A proline, the first of a back-to-back pair in a surface loop, lies at the centre of this site on the target, a bacterial DUF952 domain-containing protein. The binder is an 88-residue minibinder.

Target sequence: MSIIYHITPRVDWAKAQKIGEYRPESLTSEGFIHCSTESQAALVANAFYSAQSGLILLVIDPARLTAPLQWDPPAHPAPESAPASLHGEFPHIYGALNLDAVIETRYFSPDAKGIFTFPKA

Starting design: SISAEALKSAIGRLFYRIVKRNGSEEPYERWWAFYVDLEALVKRHREYRSAEEMVEALREILRKHGIGGEDAEEILREFARLLKRFLQ

Predicted structure:
């Protein structure tokens, strides 16, 4: 299974480490945690996190997940002009994220123009 | 209550799962076409006299997109359940 990624504020991850599991708002409001593939992560950031600072990227080993992982379509069709990586399935975690599934965290900051690129290890 | 976006997204995901489970070679394209019709139905919800009428409209949309029988009933049950919360 390929590594999957989750974008979150650094402060939310710090809270999760104190609590012992990660439960973002989407788990309550939508029933799952939004994740991305490597090719999707920066595209998602540029589309939905425009120029936001204080983000980290959680690097998740899906073999370690305790909650079900499903590959779902986007919430709605992407514009026809969107990159190919946004016209496919997205990984969703249907439950709380167990912390030991997060094998690494990376700072995820936009450049001076507010543009995100995938942060290499 | 739930938003129109949450309703459409949930029903779209269920349609996609069923199409994939049934072995479709182009589940994303089929999902996209279905979502367009689903969006039109939900957007025009005030044109329907009842939730039951909307459920029947979705049944016809599902048939147009090749979904019938028990698969359609699975989607229609979830739609009816969520629709009650959307129309509140």
């Amino acid at each position: 299974m390929s590594i999957i990624y989750h974008i979150t504020p650094r402060v939310d991850w710090a809270k999760a480490q104190k609590i012992g599991e990660y439960r973002p708002e989407s788990l309550t409001s939508e029933g799952f945690i939004h994740c991305s593939t490597e090719s999707q992560a920066a595209l998602v950031a540029n589309a939905f996190y425009s120029a936001q600072s204080g983000l980290i990227l959680l690097v998740i080993d899906p073999a370690r997940l305790t909650a079900p992982l499903q590959w779902d379509p986007p919430a709605h069709p992407a514009p026809e002009s969107a990159p190919a990586s946004l016209h496919g399935e997205f990984p969703h975690i249907y439950g709380a994220l167990n912390l030991d599934a997060v094998i690494e965290t990376r700072y995820f900051s936009p450049d001076a123009k507010g543009i995100f690129t995938f942060p290499k290890a | 209550s739930i938003s129109a976006e949450a309703l459409k997204s949930a029903i779209g995901r269920l349609f996609y799962r069923i199409v994939k489970r049934n072995g479709s070679e182009e589940p994303y394209e089929r999902w996209w076409a279905f979502y367009v019709d689903l969006e039109a139905l939900v957007k025009r919800h005030r044109e329907y006299r009842s939730a039951e009428e909307m459920v029947e409209a979705l049944r016809e949309i599902l048939r147009k997109h090749g979904i019938g029988g028990e698969d359609a009933e699975e989607i229609l049950r979830e739609f009816a359940r969520l629709l009650k919360r959307f129309l509140q």

The structures here are all computed, and each verdict on binding is a prediction drawn from scoring a modelled interface, with nothing measured.

That proline is the target's P73, in a loop that continues through P74, A75, H76 and P77. Nearby are the target's strand residues Q70 and D72, along with F32 and the stretch from H87 to E89. The binder meets this surface with S9, R13, Y16, R17 and K20 from its first helix, and Y28, W31, W32 and Y35 from its second. Each round makes one mutation in the incumbent, the best design so far, and is judged against it.

## Round 1: position 13

Changing R to N at position 13, in the first helix, gives a design far inferior by the score. The arginine packs against the target's F32, D72 and P73, whereas the asparagine variant cannot be placed on the target with confidence. Much of an arginine's length is hydrocarbon, and the short amide probably cannot span the same surface.

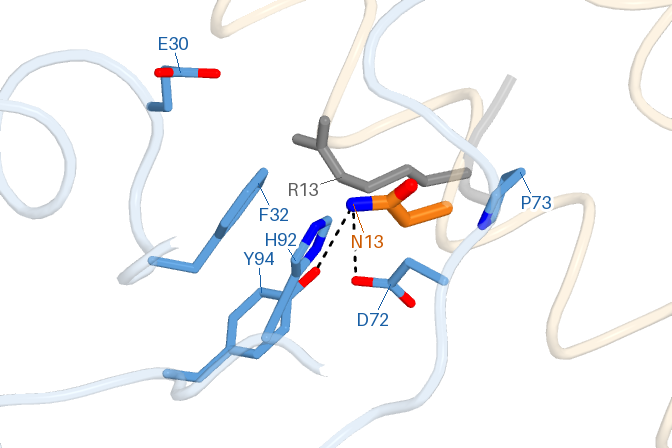
R to N at position 13 beside the target's F32, D72 and P73, with the old side chain gray, the new one orange and target residues blue. Here and below, any dashes link polar atoms that lie close in one sampled model; only those that persist from model to model count as bonds in the text.

## Round 2: position 31

W to Y at position 31, in the second helix, is also inferior by a wide margin. The tryptophan lies against the target's P73, P74, H76 and P77, and with tyrosine the model finds no reliable binding mode. Proline rings stack well on aromatic faces, and a single ring may be too small to cover this loop.

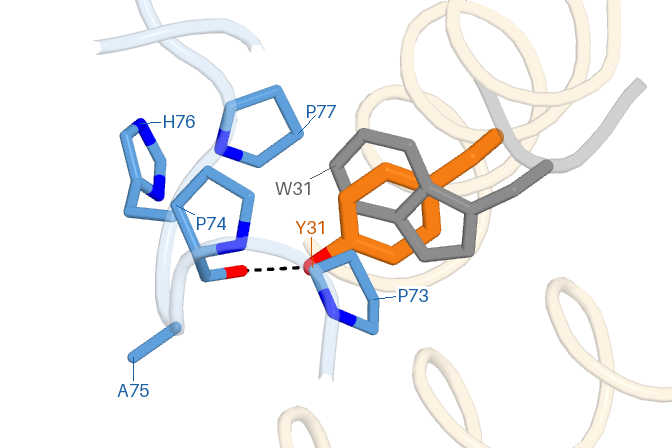
W to Y at position 31, with the target's loop from P73 to P77.

## Round 3: position 24

With S to D at position 24, in a binder loop, the design is inferior by the score. Neither residue makes a lasting contact with the target, so the contacts do not explain the result. The added negative charge or an altered loop preference could be responsible.

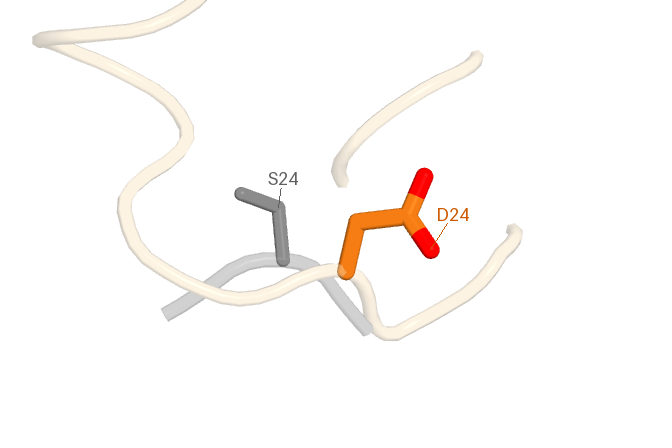
S to D at position 24, with no target residue near enough to draw.

## Round 4: position 13

The score puts R to K at position 13 below the incumbent. Lysine still packs on the target's D72 and forms a hydrogen bond to its Y94, but gives up arginine's contacts with F32 and P73. Positive charge alone appears insufficient, and the broad, flat guanidinium group may be what the position needs.

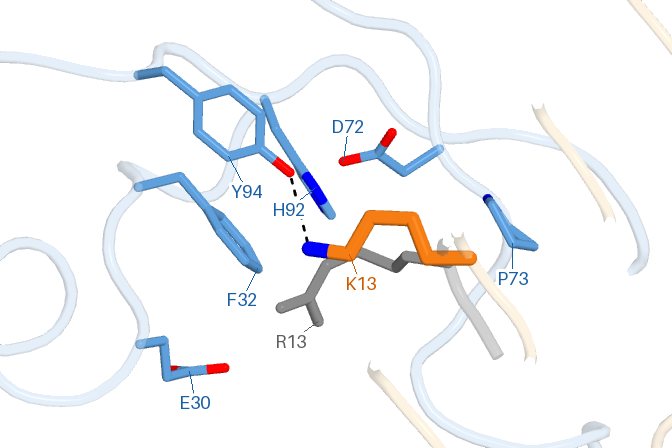
R to K at position 13, near the target's F32, D72, P73 and Y94.

## Round 5: position 31

W to K at position 31 proves far inferior. Where tryptophan covers the target's prolines and H76, lysine leaves the placement of the whole binder uncertain. A thin, flexible chain with a charged tip is presumably a poor partner for those rings.

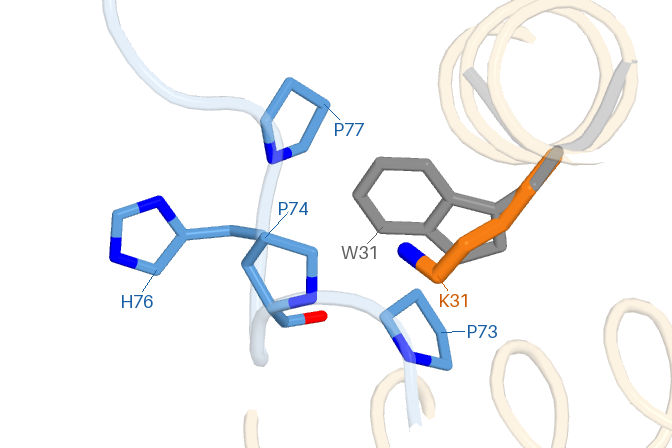
W to K at position 31, laid onto the earlier design's pose beside the target's P73, P74, H76 and P77.

## Round 6: position 31

A large drop in the score follows W to F at position 31. Phenylalanine is aromatic and hydrophobic, yet no dependable complex emerges to replace the tryptophan's packing on the proline loop. This suggests that tyrosine's hydroxyl is not the main trouble in round 2, and that the missing second ring matters more.

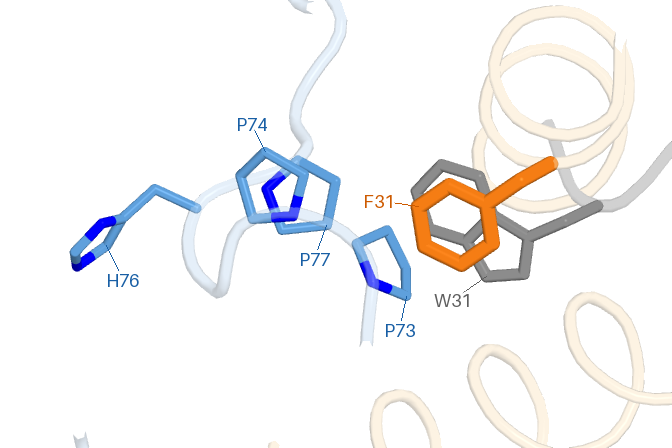
W to F at position 31, facing the target's P73, P74, H76 and P77.

## Round 7: position 31

W to E at position 31 is likewise much inferior by the score. Again the model cannot settle on how the binder sits. A carboxylate is costly to strip of water and offers the target's prolines none of tryptophan's flat surface, which likely explains the loss.

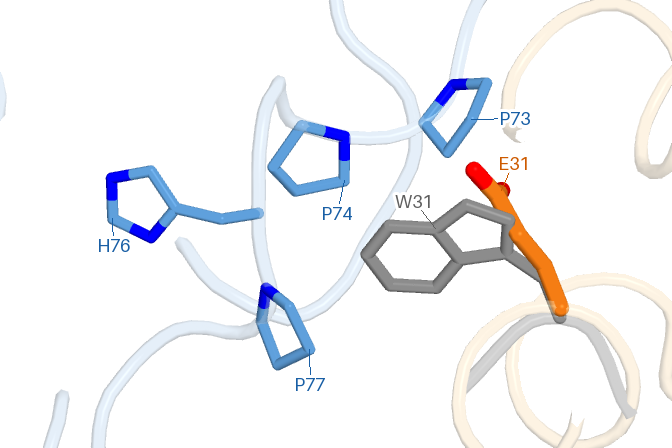
W to E at position 31, overlaid on the earlier design's pose with the target's P73, P74, H76 and P77.

## Round 8: position 28

Y to M at position 28, in the second helix, is superior by the score and becomes the incumbent. Tyrosine packs on the target's P74, H87 and G88. Methionine keeps P74 and G88, lets go of H87, and picks up P73 and E89. Its flexible, nonpolar chain seems to settle between the proline pair and the neighbouring loop more closely than a rigid ring can.

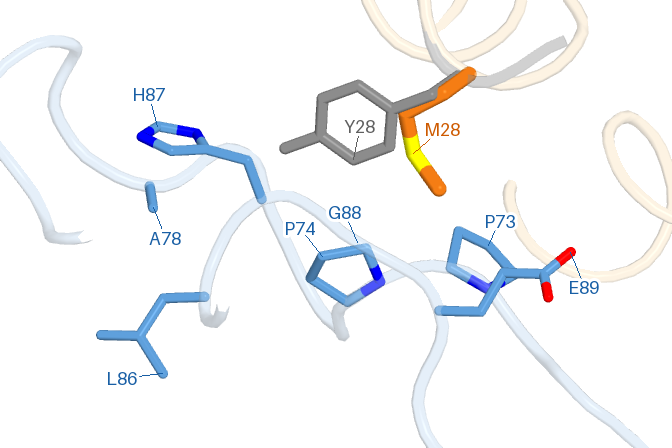
Y to M at position 28, among the target's P73, P74, H87, G88 and E89.

## Round 9: position 13

R to N at position 13, now with M28 in the binder, is far inferior to the incumbent. This time the contacts can be read: asparagine packs on the target's D72 and hydrogen bonds to D72 and Y94, but lacks arginine's packing on F32 and P73. The binder's W31 and Y35 also lose the target's H76. The new hydrogen bonds apparently cannot pay for lost packing that extends to the other helix.

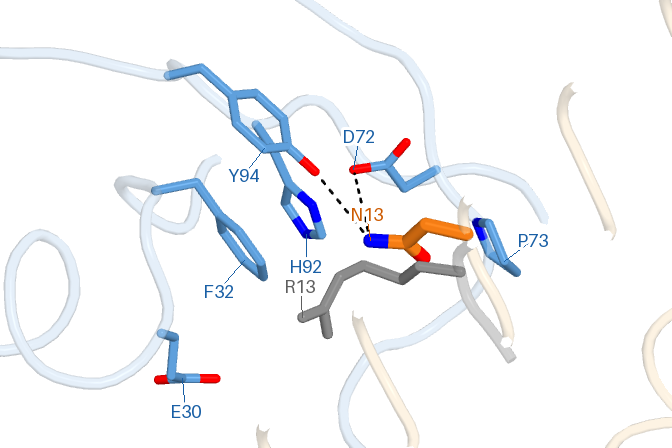
R to N at position 13, shown with the target's F32, D72, P73 and Y94.

## Round 10: position 17

The score rates R to Q at position 17, in the first helix, as superior, and this mutation is carried forward alongside M28. In the outgoing incumbent, arginine forms a salt bridge with the target's D72 and hydrogen bonds to its Q70 and Y94. Glutamine packs on Q70 and hydrogen bonds to D72 and the backbone of W71.

An amide can both donate and accept hydrogen bonds, which suits the edge of a strand. That fit to the backbone may be worth more than a salt bridge competing with water.

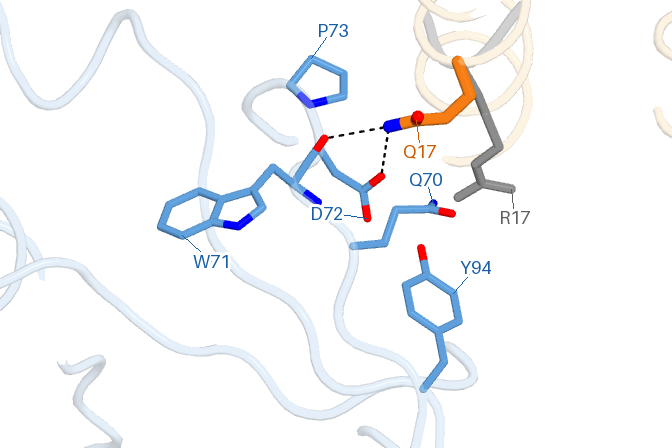
R to Q at position 17, alongside the target's Q70, W71, D72 and Y94.

## Round 11: position 17

Q to N at position 17 comes out inferior. Asparagine only grazes the target's Q70 and D72, and glutamine's hydrogen bonds to D72 and the W71 backbone are gone. The amide is the same but the chain is one methylene shorter, so reach is the likely explanation. Q17 stays.

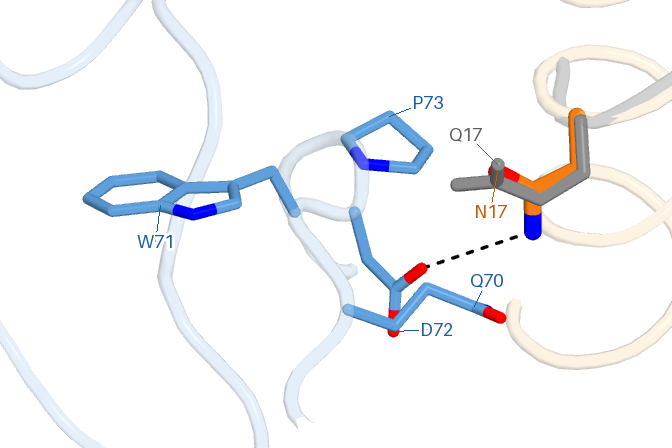
Q to N at position 17, opposite the target's Q70, W71 and D72.

## Round 12: position 31

With W to M at position 31, the design is markedly inferior by the score. Of tryptophan's partners on the target, methionine retains only P73. The binder's W32 gains contact with the target's P74 and H76, while the binder's M28 loses E89 and its Y35 loses H76. The second helix seems to resettle around the smaller side chain without making up the loss.

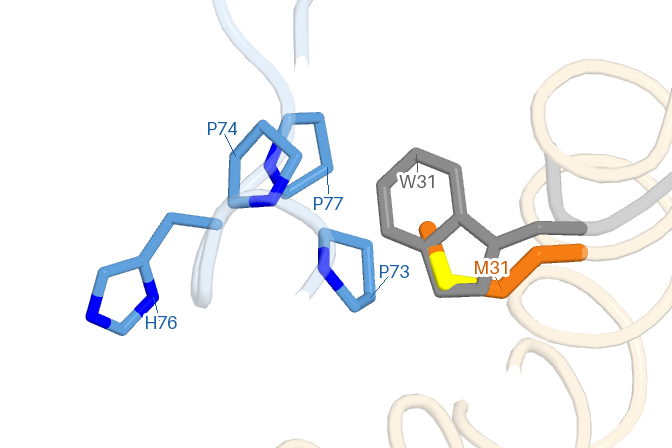
W to M at position 31, against the target's P73, P74, H76 and P77.

## Round 13: position 16

Y to P at position 16, in the first helix, falls far below the incumbent. Tyrosine packs on the target's P73 and E89 and hydrogen bonds to E89, while the proline variant yields no trustworthy arrangement of the two proteins. Proline removes both ring and hydroxyl and tends to disrupt a helix, so lost contacts and a distorted backbone may both contribute.

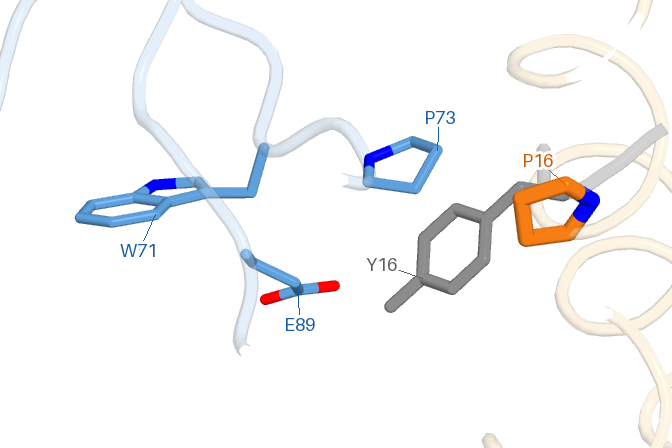
Y to P at position 16, laid onto the earlier design's pose near the target's W71, P73 and E89.

## Round 14: position 31

W to Y at position 31, made with M28 and Q17 present, is inferior by the score. Tyrosine packs on the target's P73 and hydrogen bonds to the backbone of P74, but does not reproduce tryptophan's packing on P74, H76 and P77. The binder's W32 picks up P74, and its Y35 loses H76. The penalty is milder than in round 2, perhaps because the rest of the interface now holds the binder in place better.

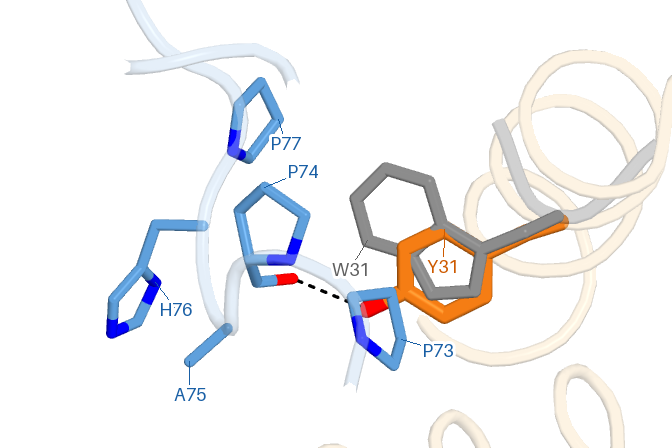
W to Y at position 31, next to the target's P73, P74, H76 and P77.

## Round 15: position 13

On this same incumbent, R to N at position 13 is inferior once more. Asparagine again trades the target's F32 and P73 for hydrogen bonds to D72 and Y94, while still packing on D72. The binder's W31 and Y35 lose H76, and its S9 loses A75. The drop is less severe than in round 9, a difference these contacts do not account for.

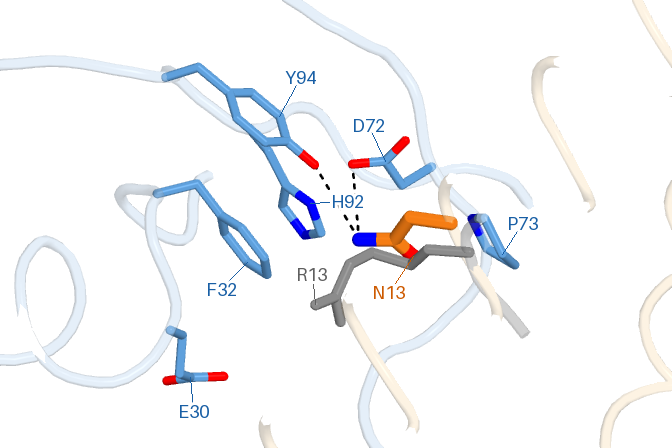
R to N at position 13, with the target's F32, D72, P73 and Y94 around it.

## Round 16: position 9

S to V at position 9, in the first helix, is far inferior by the score. Serine packs on the target's A75, and with valine the binder has no well-defined position. That modest contact hardly explains so large an effect. A branched side chain may crowd the loop, and valine is also an indifferent helix former.

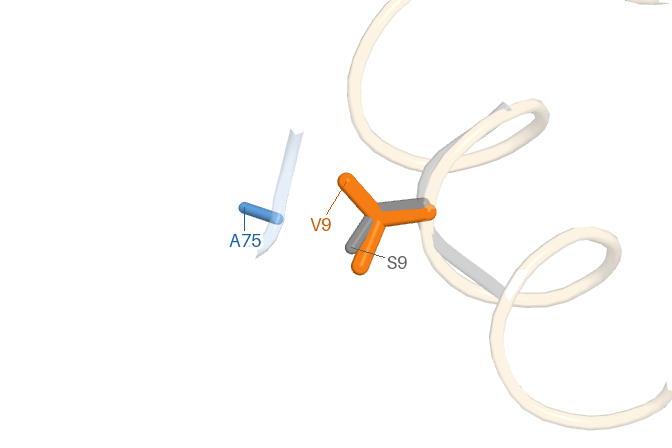
S to V at position 9, superposed on the earlier design's pose beside the target's A75.

## Round 17: position 28

M to W at position 28 leaves the design greatly inferior. Methionine fits among the target's P73, P74, G88 and E89, whereas the tryptophan variant does not dock convincingly. Since tyrosine also ranks below methionine here, the space probably prefers a slim, adaptable chain to a bulky ring.

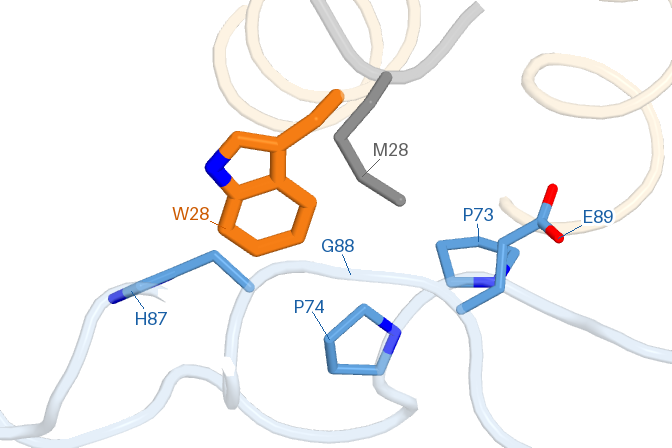
M to W at position 28, amid the target's P73, P74, H87, G88 and E89.

## Round 18: position 13

By the score, R to V at position 13 is inferior. Valine keeps the packing on the target's D72 and P73 but misses F32. The binder's E5 gains contact with the target's H76, while its W31 and Y35 lose that histidine. Every replacement here with readable contacts lacks F32, which suggests that reaching it is part of arginine's advantage.

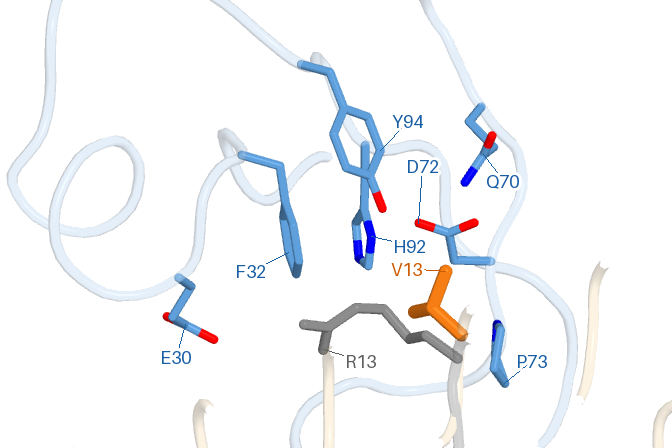
R to V at position 13, close to the target's F32, D72 and P73.

## The resulting design

The best design overall is the one from round 10, carrying Y to M at position 28 and R to Q at position 17. It is far superior to the start by the score, and its interface is predicted with confidence.

Final design: SISAEALKSAIGRLFYQIVKRNGSEEPMERWWAFYVDLEALVKRHREYRSAEEMVEALREILRKHGIGGEDAEEILREFARLLKRFLQ

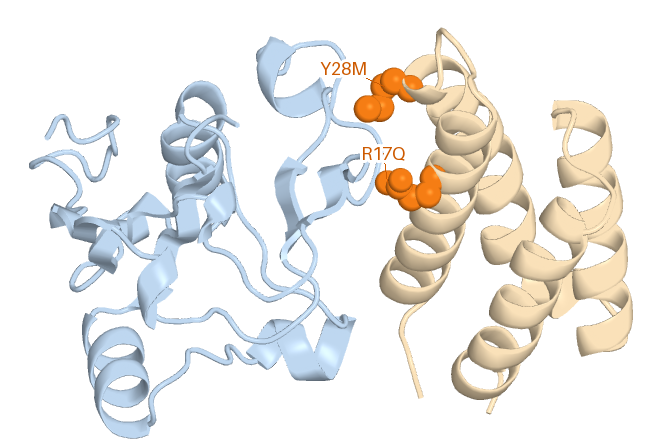
The whole final complex, with the target pale blue, the binder pale orange and the side chains that differ from the start, Q17 and M28, as orange spheres.

## What this target wants

The predictions favor a binder that surrounds the target's P73, as the binder's R13, Y16, M28 and W31 do together. Position 31 calls for tryptophan's broad face across the proline loop, with smaller rings, methionine and charged residues all ranking lower. Position 13 prefers arginine, which spans the target's F32, D72 and P73, over lysine, asparagine or valine. Position 28 does best with flexible methionine rather than a large aromatic, and position 17 with glutamine, a neutral amide long enough to reach the target's strand backbone.

The models also favor keeping the binder's small S9 against A75 and its Y16 against P73 and E89, though each has been compared with only one alternative. They argue against valine at 9, proline at 16 and aspartate at 24. The binder's K20 forms a salt bridge with the target's E89, and its W32 and Y35 pack on the loop around P77, but these positions remain untested. At positions 13 and 31 especially, the predictions discourage giving up broad packing for an extra hydrogen bond.